Designing a minibinder for a bacterial restriction endonuclease domain-containing protein

The starting design is a 72-residue minibinder that lies against this protein with a helix and a pair of strands. All structures and effects on binding described here come from computation, not experiment.

Target sequence: MTVKELSRLRHQGTVAEIAKVKFPYPNDEFPDYETIVNVPTPRLSVGEANGRELVPDIVVVHKPGLFLRMMAEVEMPDTVNDESAVQDWLPMSKIGPLYLYVPVGMVPETKKLLKKHKISVAGIRTWRFRPVWGLEVVEVP

Starting binder sequence: MSVEEQAVRNPDLRHAAIDAMQFAYEKNGLEPAIPPSQDMSDDEFREAFRDFERAGFKIKLDKNGVVSPVPQ

A model of the two together, with the target as the first chain:
Amino acid sequence: MTVKELSRLRHQGTVAEIAKVKFPYPNDEFPDYETIVNVPTPRLSVGEANGRELVPDIVVVHKPGLFLRMMAEVEMPDTVNDESAVQDWLPMSKIGPLYLYVPVGMVPETKKLLKKHKISVAGIRTWRFRPVWGLEVVEVP
Amino acid sequence: MSVEEQAVRNPDLRHAAIDAMQFAYEKNGLEPAIPPSQDMSDDEFREAFRDFERAGFKIKLDKNGVVSPVPQ
Repeated sequence: MTVKELSRLRHQGTVAEIAKVKFPYPNDEFPDYETIVNVPTPRLSVGEANGRELVPDIVVVHKPGLFLRMMAEVEMPDTVNDESAVQDWLPMSKIGPLYLYVPVGMVPETKKLLKKHKISVAGIRTWRFRPVWGLEVVEVP
Repeated sequence: MSVEEQAVRNPDLRHAAIDAMQFAYEKNGLEPAIPPSQDMSDDEFREAFRDFERAGFKIKLDKNGVVSPVPQ
């Protein structure tokens, strides 16, 4: 298994767990929401920017029809950067509410990128996997 | 065919467009002159849709049928 394959699997597993814990739709409270996970295989793009499709890691739609309710992007330590901000965060934030899931300890860098590129997101949340307990997500005020 | 006309003809698209308009008004703290509602006639929907555009928004519809309300 290559380093790139391992990194992709780590991202995929993190996205899947965040979707399960933070975007558990449909449910009894929100029976008309549906969570779509776009990794490893894209299921639903939500728009286009700069000649390419926008494919958030996690999409929540409101049915019937496909009203874009919210999006989430899950970043790894090496993807909290200008490229992700310009190519993904900015155009996604213009079409709907976007939540950024960044590694614990990377909130200052994330806020710096948001300010630099004039991006308004719906929220920033940190993630980490704790021994025994698994995924921990903390909302950033 | 315009997003407005497509939504008149497609009940699922109309439902999503109405949800999107309601969301945009609520998010921006705006009171619509013609409140969008799921029980509108075709003519009432057209009026609400056009009022939404006059308020400075549009309904974006992508190639997969995904609906989002965006500022003009």

On the binder's second helix, His15 rests against target Pro64, while Ala16, Asp19, Ala20 and Phe23 gather around target Phe67. In the binder's second strand, Val67 forms backbone hydrogen bonds with target Leu66 and Leu68, and Val66 nestles against target Leu44, Val46 and Leu66. The loop between the binder's strands reaches target Leu44, Ser45 and Glu53. Each step changes the baseline, meaning the best binder so far.

1. The binder's helical His15 touches target Pro64, and its loop residue Lys63 forms a salt bridge with target Glu53. If His15→Met and Lys63→Asn were made, would predicted binding suffer? Yes, severely, and the baseline stays. No reliable bound arrangement emerges. One change removes a polar ring and the other a charge, but this step cannot separate their effects.

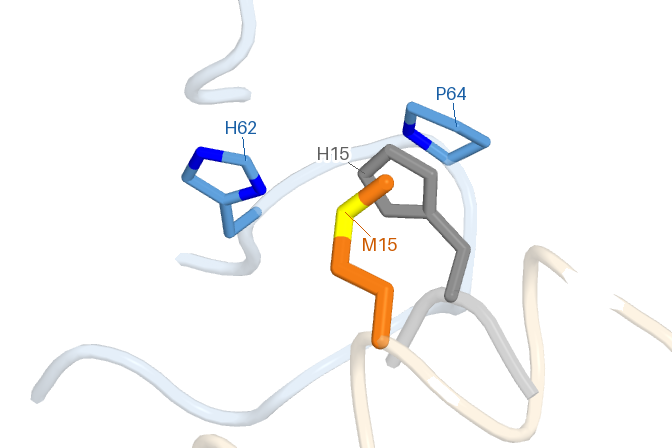
His15→Met beside target His62 and Pro64, with the old side chain in gray, the new one in orange and target residues in blue. Each close-up shows one of several predicted models, with close polar atoms joined by dashes; some don't hold up in repeat predictions, and the text doesn't count them.

2. Ala7, in the binder's first helix, has no lasting target contact, while Ala16 lies against target Gly65 and Phe67. Do Ala7→Val and Ala16→Ser weaken or strengthen the modelled grip? They strengthen it, and both enter the baseline. Ser16 still touches Phe67 and hydrogen-bonds to the target backbone at Pro64, Leu66 and Phe67, though binder Asp62 loses its bond to target Gly47. The small hydroxyl may suit this exposed backbone, but Val7, despite making no steady contact, could also contribute.

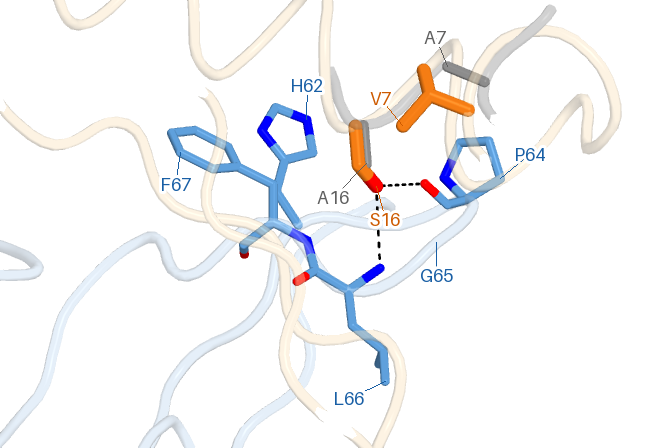
Ala16→Ser and Ala7→Val, with target His62 and Pro64 through Phe67.

3. On the binder's strands, Lys60 meets target Ile95, and Ser68 meets target Leu68 and Ile95. With Lys60→Thr and Ser68→Met, is predicted binding tightened or loosened? Loosened greatly, so neither is kept. The binder no longer has a convincing placement. Methionine may crowd a spot that fits serine, though the threonine could equally be responsible.

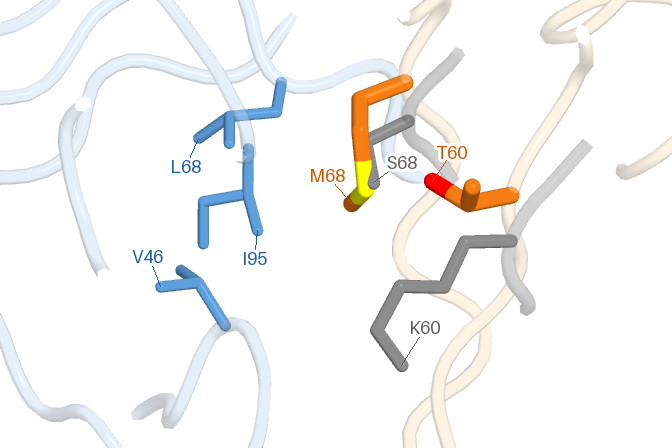
Ser68→Met and Lys60→Thr near target Val46, Leu68 and Ile95.

4. Asp62, in the binder's first strand, now only grazes target Ser45, Val46 and Gly47. Is the binder improved by Asp62→Lys? It appears not; predicted binding is far worse, and the change is dropped. The complex cannot be modelled with confidence. A long, positively charged side chain may fit poorly so close to the target's backbone.

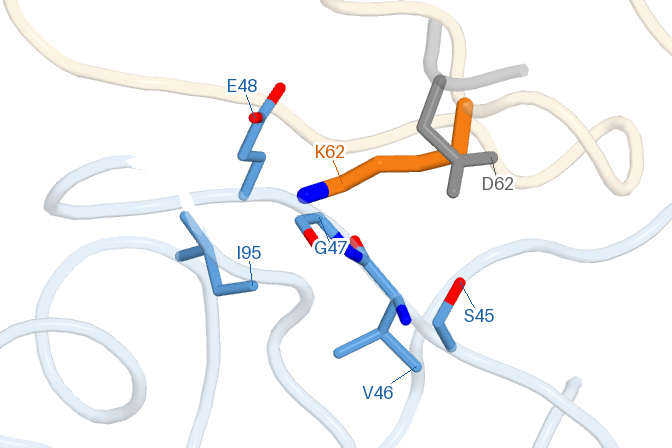
Asp62→Lys, overlaid on the baseline's pose, with target Ser45 through Glu48 and Ile95.

5. In the binder's second helix, Asp12 touches target Pro64 and Ala20 touches target Phe67. Assume Asp12→Met and Ala20→Asp are introduced. Is binding predicted to drop? Yes, steeply, and the baseline stands. No dependable docking is found. Pressing a carboxylate against an aromatic ring is plausibly costly, but the loss of Asp12 may matter too.

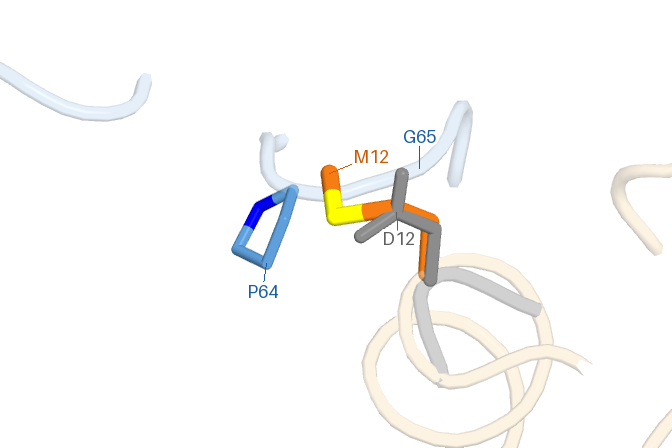
Asp12→Met, overlaid on the baseline's pose, beside target Pro64 and Gly65.

6. Binder Asp12 still sits by target Pro64, and Ser68 by target Leu68 and Ile95. If Asp12→Asn and Ser68→Ala were made, would predicted binding suffer? Yes, badly, and both are discarded. The binder's position becomes uncertain. These modest changes remove a charge and a hydroxyl, suggesting that at least one of those groups matters.

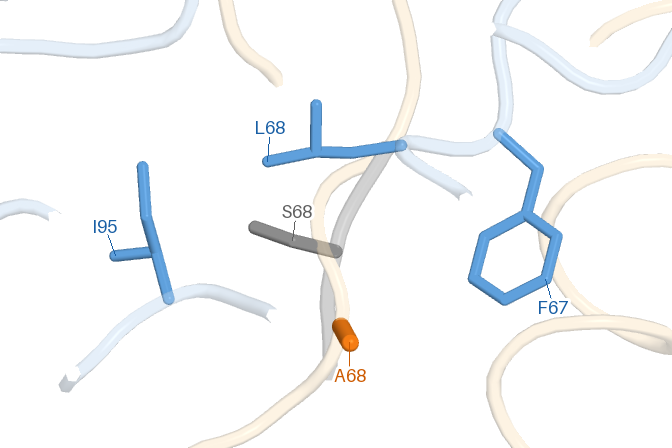
Ser68→Ala, overlaid on the baseline's pose, with target Phe67, Leu68 and Ile95.

7. Phe23, on the binder's second helix, lies against target Phe67 and Pro97. Does Phe23→Arg weaken or strengthen the computed grip? It weakens it sharply, so phenylalanine stays. There is no trustworthy complex to inspect. Arginine probably replaces the ring's nonpolar contact poorly, and it would bring a positive charge near target Arg69.

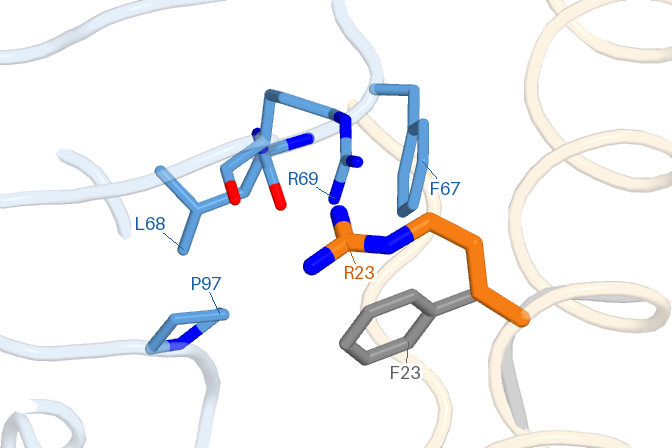
Phe23→Arg, overlaid on the baseline's pose, among target Phe67, Leu68, Arg69 and Pro97.

8. The binder's loop residue Asn64 touches target Leu44 and hydrogen-bonds to Ser45, while neighbouring binder Gly65 brushes target Leu66. With Asn64→Met and Gly65→Ala, is modelled binding tightened or loosened? Much loosened, by the look of it, and the baseline is unchanged. No clear binding mode survives. Methionine cannot reproduce the asparagine's side-chain bonds, and alanine may strain a turn that glycine accommodates; either could explain the loss.

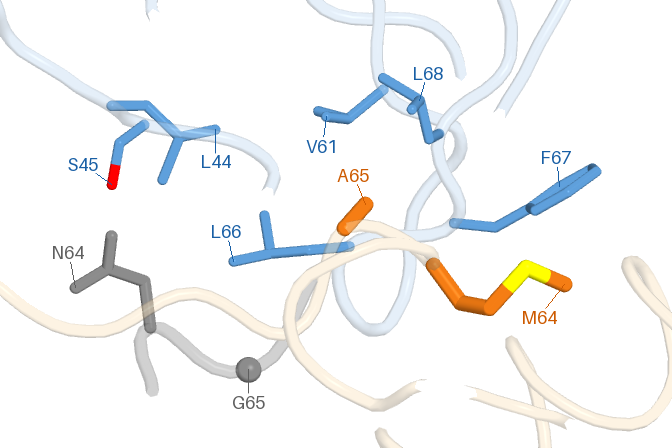
Asn64→Met and Gly65→Ala, overlaid on the baseline's pose, with target Leu44, Ser45, Val61 and Leu66 through Leu68.

9. Binder Asp62 remains in slight contact with target Ser45 through Gly47. Is the binder improved by Asp62→Asn? It appears so; predicted binding rises, and Asn62 joins the baseline. It hydrogen-bonds to the backbone of target Ser45 and leans on Val46. Binder Ser68 gains a bond to target Ile95's backbone and Pro69 meets target Phe67, while Ser68 leaves target Leu68 and Asn64 loses its bond to the Ser45 side chain. A short, neutral amide, able to donate and accept hydrogen bonds, seems to suit this strand better than aspartate or lysine.

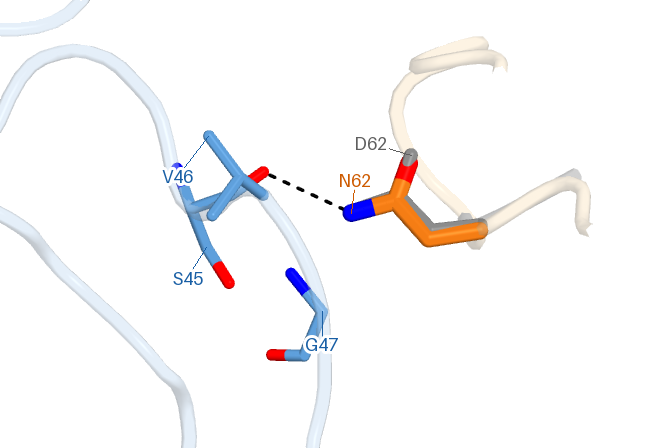
Asp62→Asn beside target Ser45, Val46 and Gly47.

10. The binder's Asp12 now rests against target Gly65. Assume Asp12→Trp is introduced. Is binding predicted to drop? Yes, a long way, and aspartate is retained. Trp12 also touches Gly65, and binder Ser68 regains target Leu68, so the contacts do not explain the loss. Since steps 5 and 6 also replaced Asp12, its charge may be useful here.

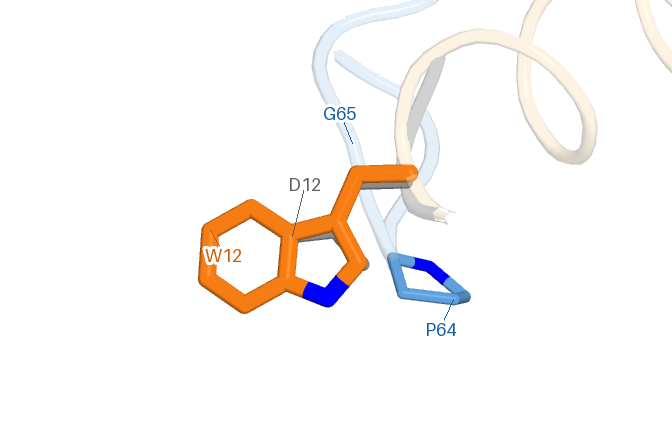
Asp12→Trp next to target Pro64 and Gly65.

11. Lys60, in the binder's first strand, only skims target Glu48 and Ile95. If Lys60→Ile were made, would predicted binding suffer? No, it would hold about steady, and the baseline stays. Ile60 makes no lasting target contact. Binder Asp19 gains a hydrogen bond to target His62, while Ser68 loses its bond to target Ile95. The lysine's charge seems to contribute little.

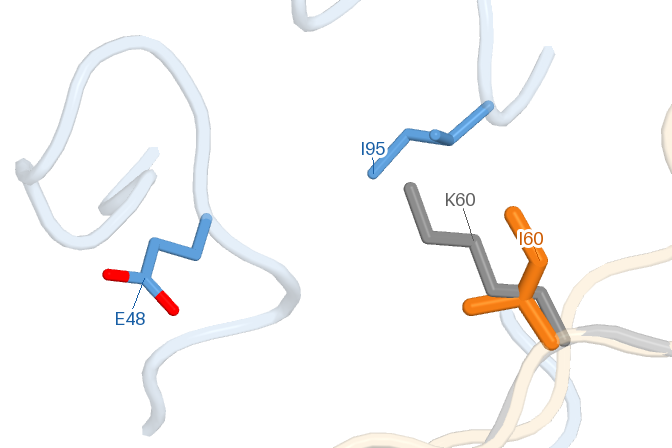
Lys60→Ile near target Glu48 and Ile95.

12. Binder Ser16 bonds to the target backbone at Pro64, Leu66 and Phe67, and Lys60 still skims target Glu48 and Ile95. Do Ser16→Ala and Lys60→Leu weaken or strengthen the predicted grip? They strengthen it, and both are carried forward. Ala16 settles against target Gly65 and Phe67, and Leu60 just reaches Ile95. Binder Asp19 bonds to target His62, while Asp12 leaves target Gly65. Neither change can take the credit alone, but the serine's bonds are evidently dispensable; small size may be what counts at position 16.

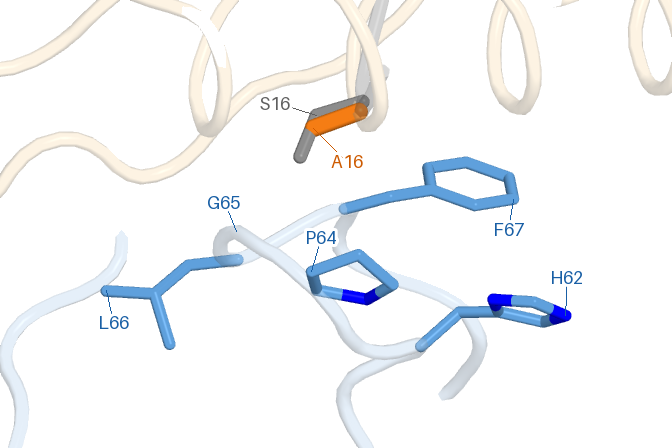
Ser16→Ala with target His62 and Pro64 through Phe67.

13. The binder's helical Ala20 sits against target Phe67. With Ala20→Gly, is predicted binding tightened or loosened? Seemingly neither, so alanine remains. Gly20 hardly reaches the ring, suggesting that the methyl group adds little and the neighbouring residues cover Phe67 well enough.

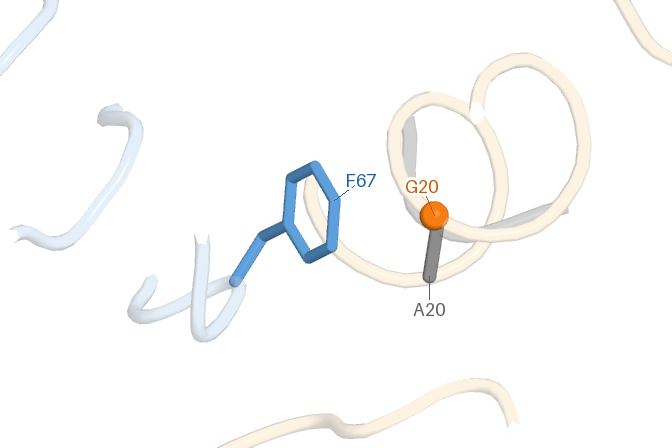
Ala20→Gly facing target Phe67.

14. Binder Asp19 hydrogen-bonds to target His62 and, like Ala20, touches target Phe67. Is the binder improved by Asp19→Leu and Ala20→Leu? It appears not; predicted binding worsens greatly, and both are dropped. The leucines touch Phe67, and Leu19 meets His62 without a hydrogen bond. Some contacts form elsewhere, but binder Ala16 loses target Gly65, and Phe23 loses target Arg69 and Pro97. The added bulk may shift the helix, though the missing bond could also matter.

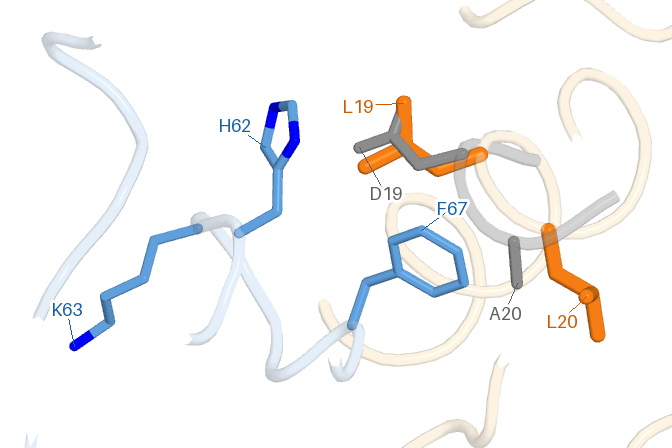
Asp19→Leu and Ala20→Leu with target His62, Lys63 and Phe67.

15. Lys63, in the binder's loop, forms its salt bridge with target Glu53. Assume Lys63→Asn is introduced by itself. Is binding predicted to drop? No, it is predicted to stay about level, and the baseline keeps lysine. Asn63 has no steady target contact, so the bridge seems to be worth little, perhaps because water competes for the charges. This casts suspicion on His15→Met in step 1, although the baseline differed then.

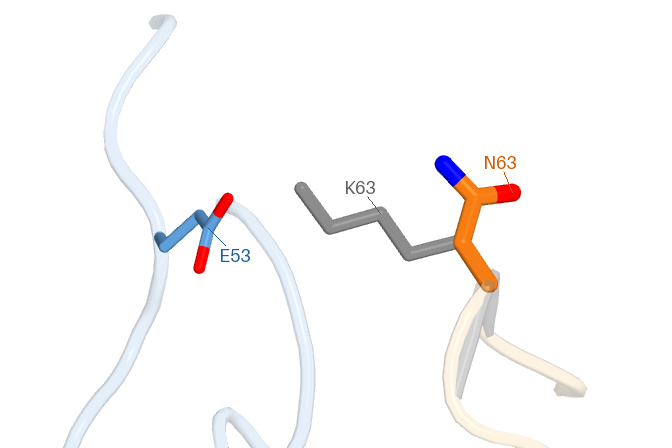
Lys63→Asn opposite target Glu53.

16. Binder Phe23 now spans target Phe67, Arg69 and Pro97. If Phe23→Ile were made, would predicted binding suffer? Yes, it would, and the change is not kept. Ile23 holds on to Phe67 and Arg69 but misses Pro97. Being nonpolar probably makes it less damaging than arginine, yet it lacks the ring's reach.

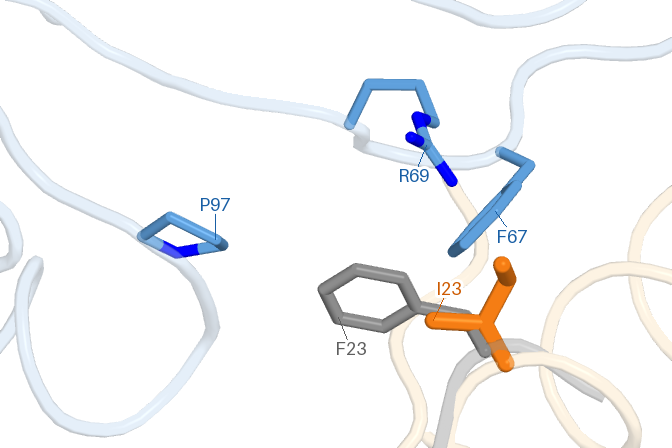
Phe23→Ile among target Phe67, Arg69 and Pro97.

17. Binder Phe23 covers target Phe67, Arg69 and Pro97, while Val66, on the second strand, fits against target Leu44, Val46 and Leu66. Do Phe23→Tyr and Val66→Phe weaken or strengthen the modelled grip? They weaken it greatly, and the baseline stands. Tyr23 keeps the same partners, and Phe66 adds target Val61 and Leu68, so lost contacts are not the explanation. The new ring may overfill the valine's space, or the tyrosine's hydroxyl may be poorly accommodated.

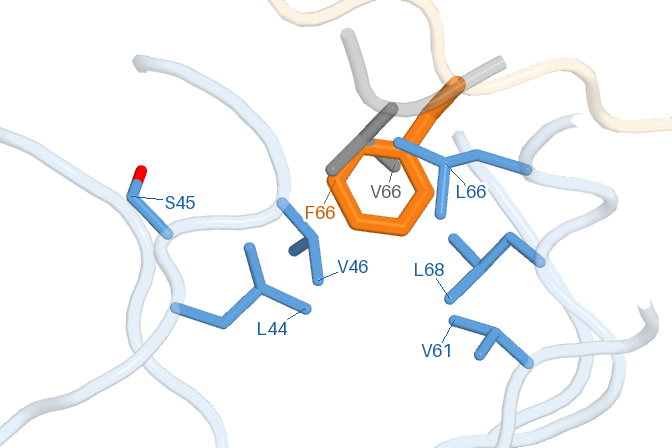
Val66→Phe with target Leu44, Ser45, Val46, Val61, Leu66 and Leu68.

The best design is the baseline from step 12, which differs from the start by Ala7→Val, Lys60→Leu and Asp62→Asn. Its predicted binding is far better than the starting design's, and its interface is modelled with confidence.

Final binder sequence: MSVEEQVVRNPDLRHAAIDAMQFAYEKNGLEPAIPPSQDMSDDEFREAFRDFERAGFKILLNKNGVVSPVPQ

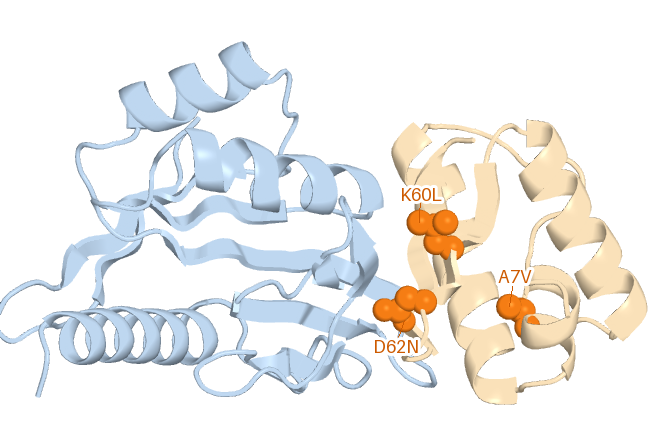
The whole final complex, with the target in pale blue, the binder in pale orange and side chains that differ from the start as orange spheres.

The predictions favor a binder that surrounds target Phe67 with a close-fitting helix. That means small residues at binder positions 16 and 20, aspartate at 19 to bond with target His62, and phenylalanine at 23 to reach target Arg69 and Pro97. On the strands, they favor asparagine at 62 for the backbone of target Ser45, a compact valine at 66 against target Leu44, Val46 and Leu66, and the backbone pairing of Val67. Binder position 60 accepts leucine or isoleucine, and the salt bridge from 63 appears optional.

The predictions argue against tryptophan at binder position 12, lysine at 62, and arginine or isoleucine at 23. It also seems prudent to keep His15, Asn64, Gly65 and Ser68, and to avoid bulk or charge at 20, though that evidence, like the case for Asp19 and Val66, comes from paired changes. Overall, the modelled target prefers a snug fit and well-placed polar groups to larger nonpolar side chains.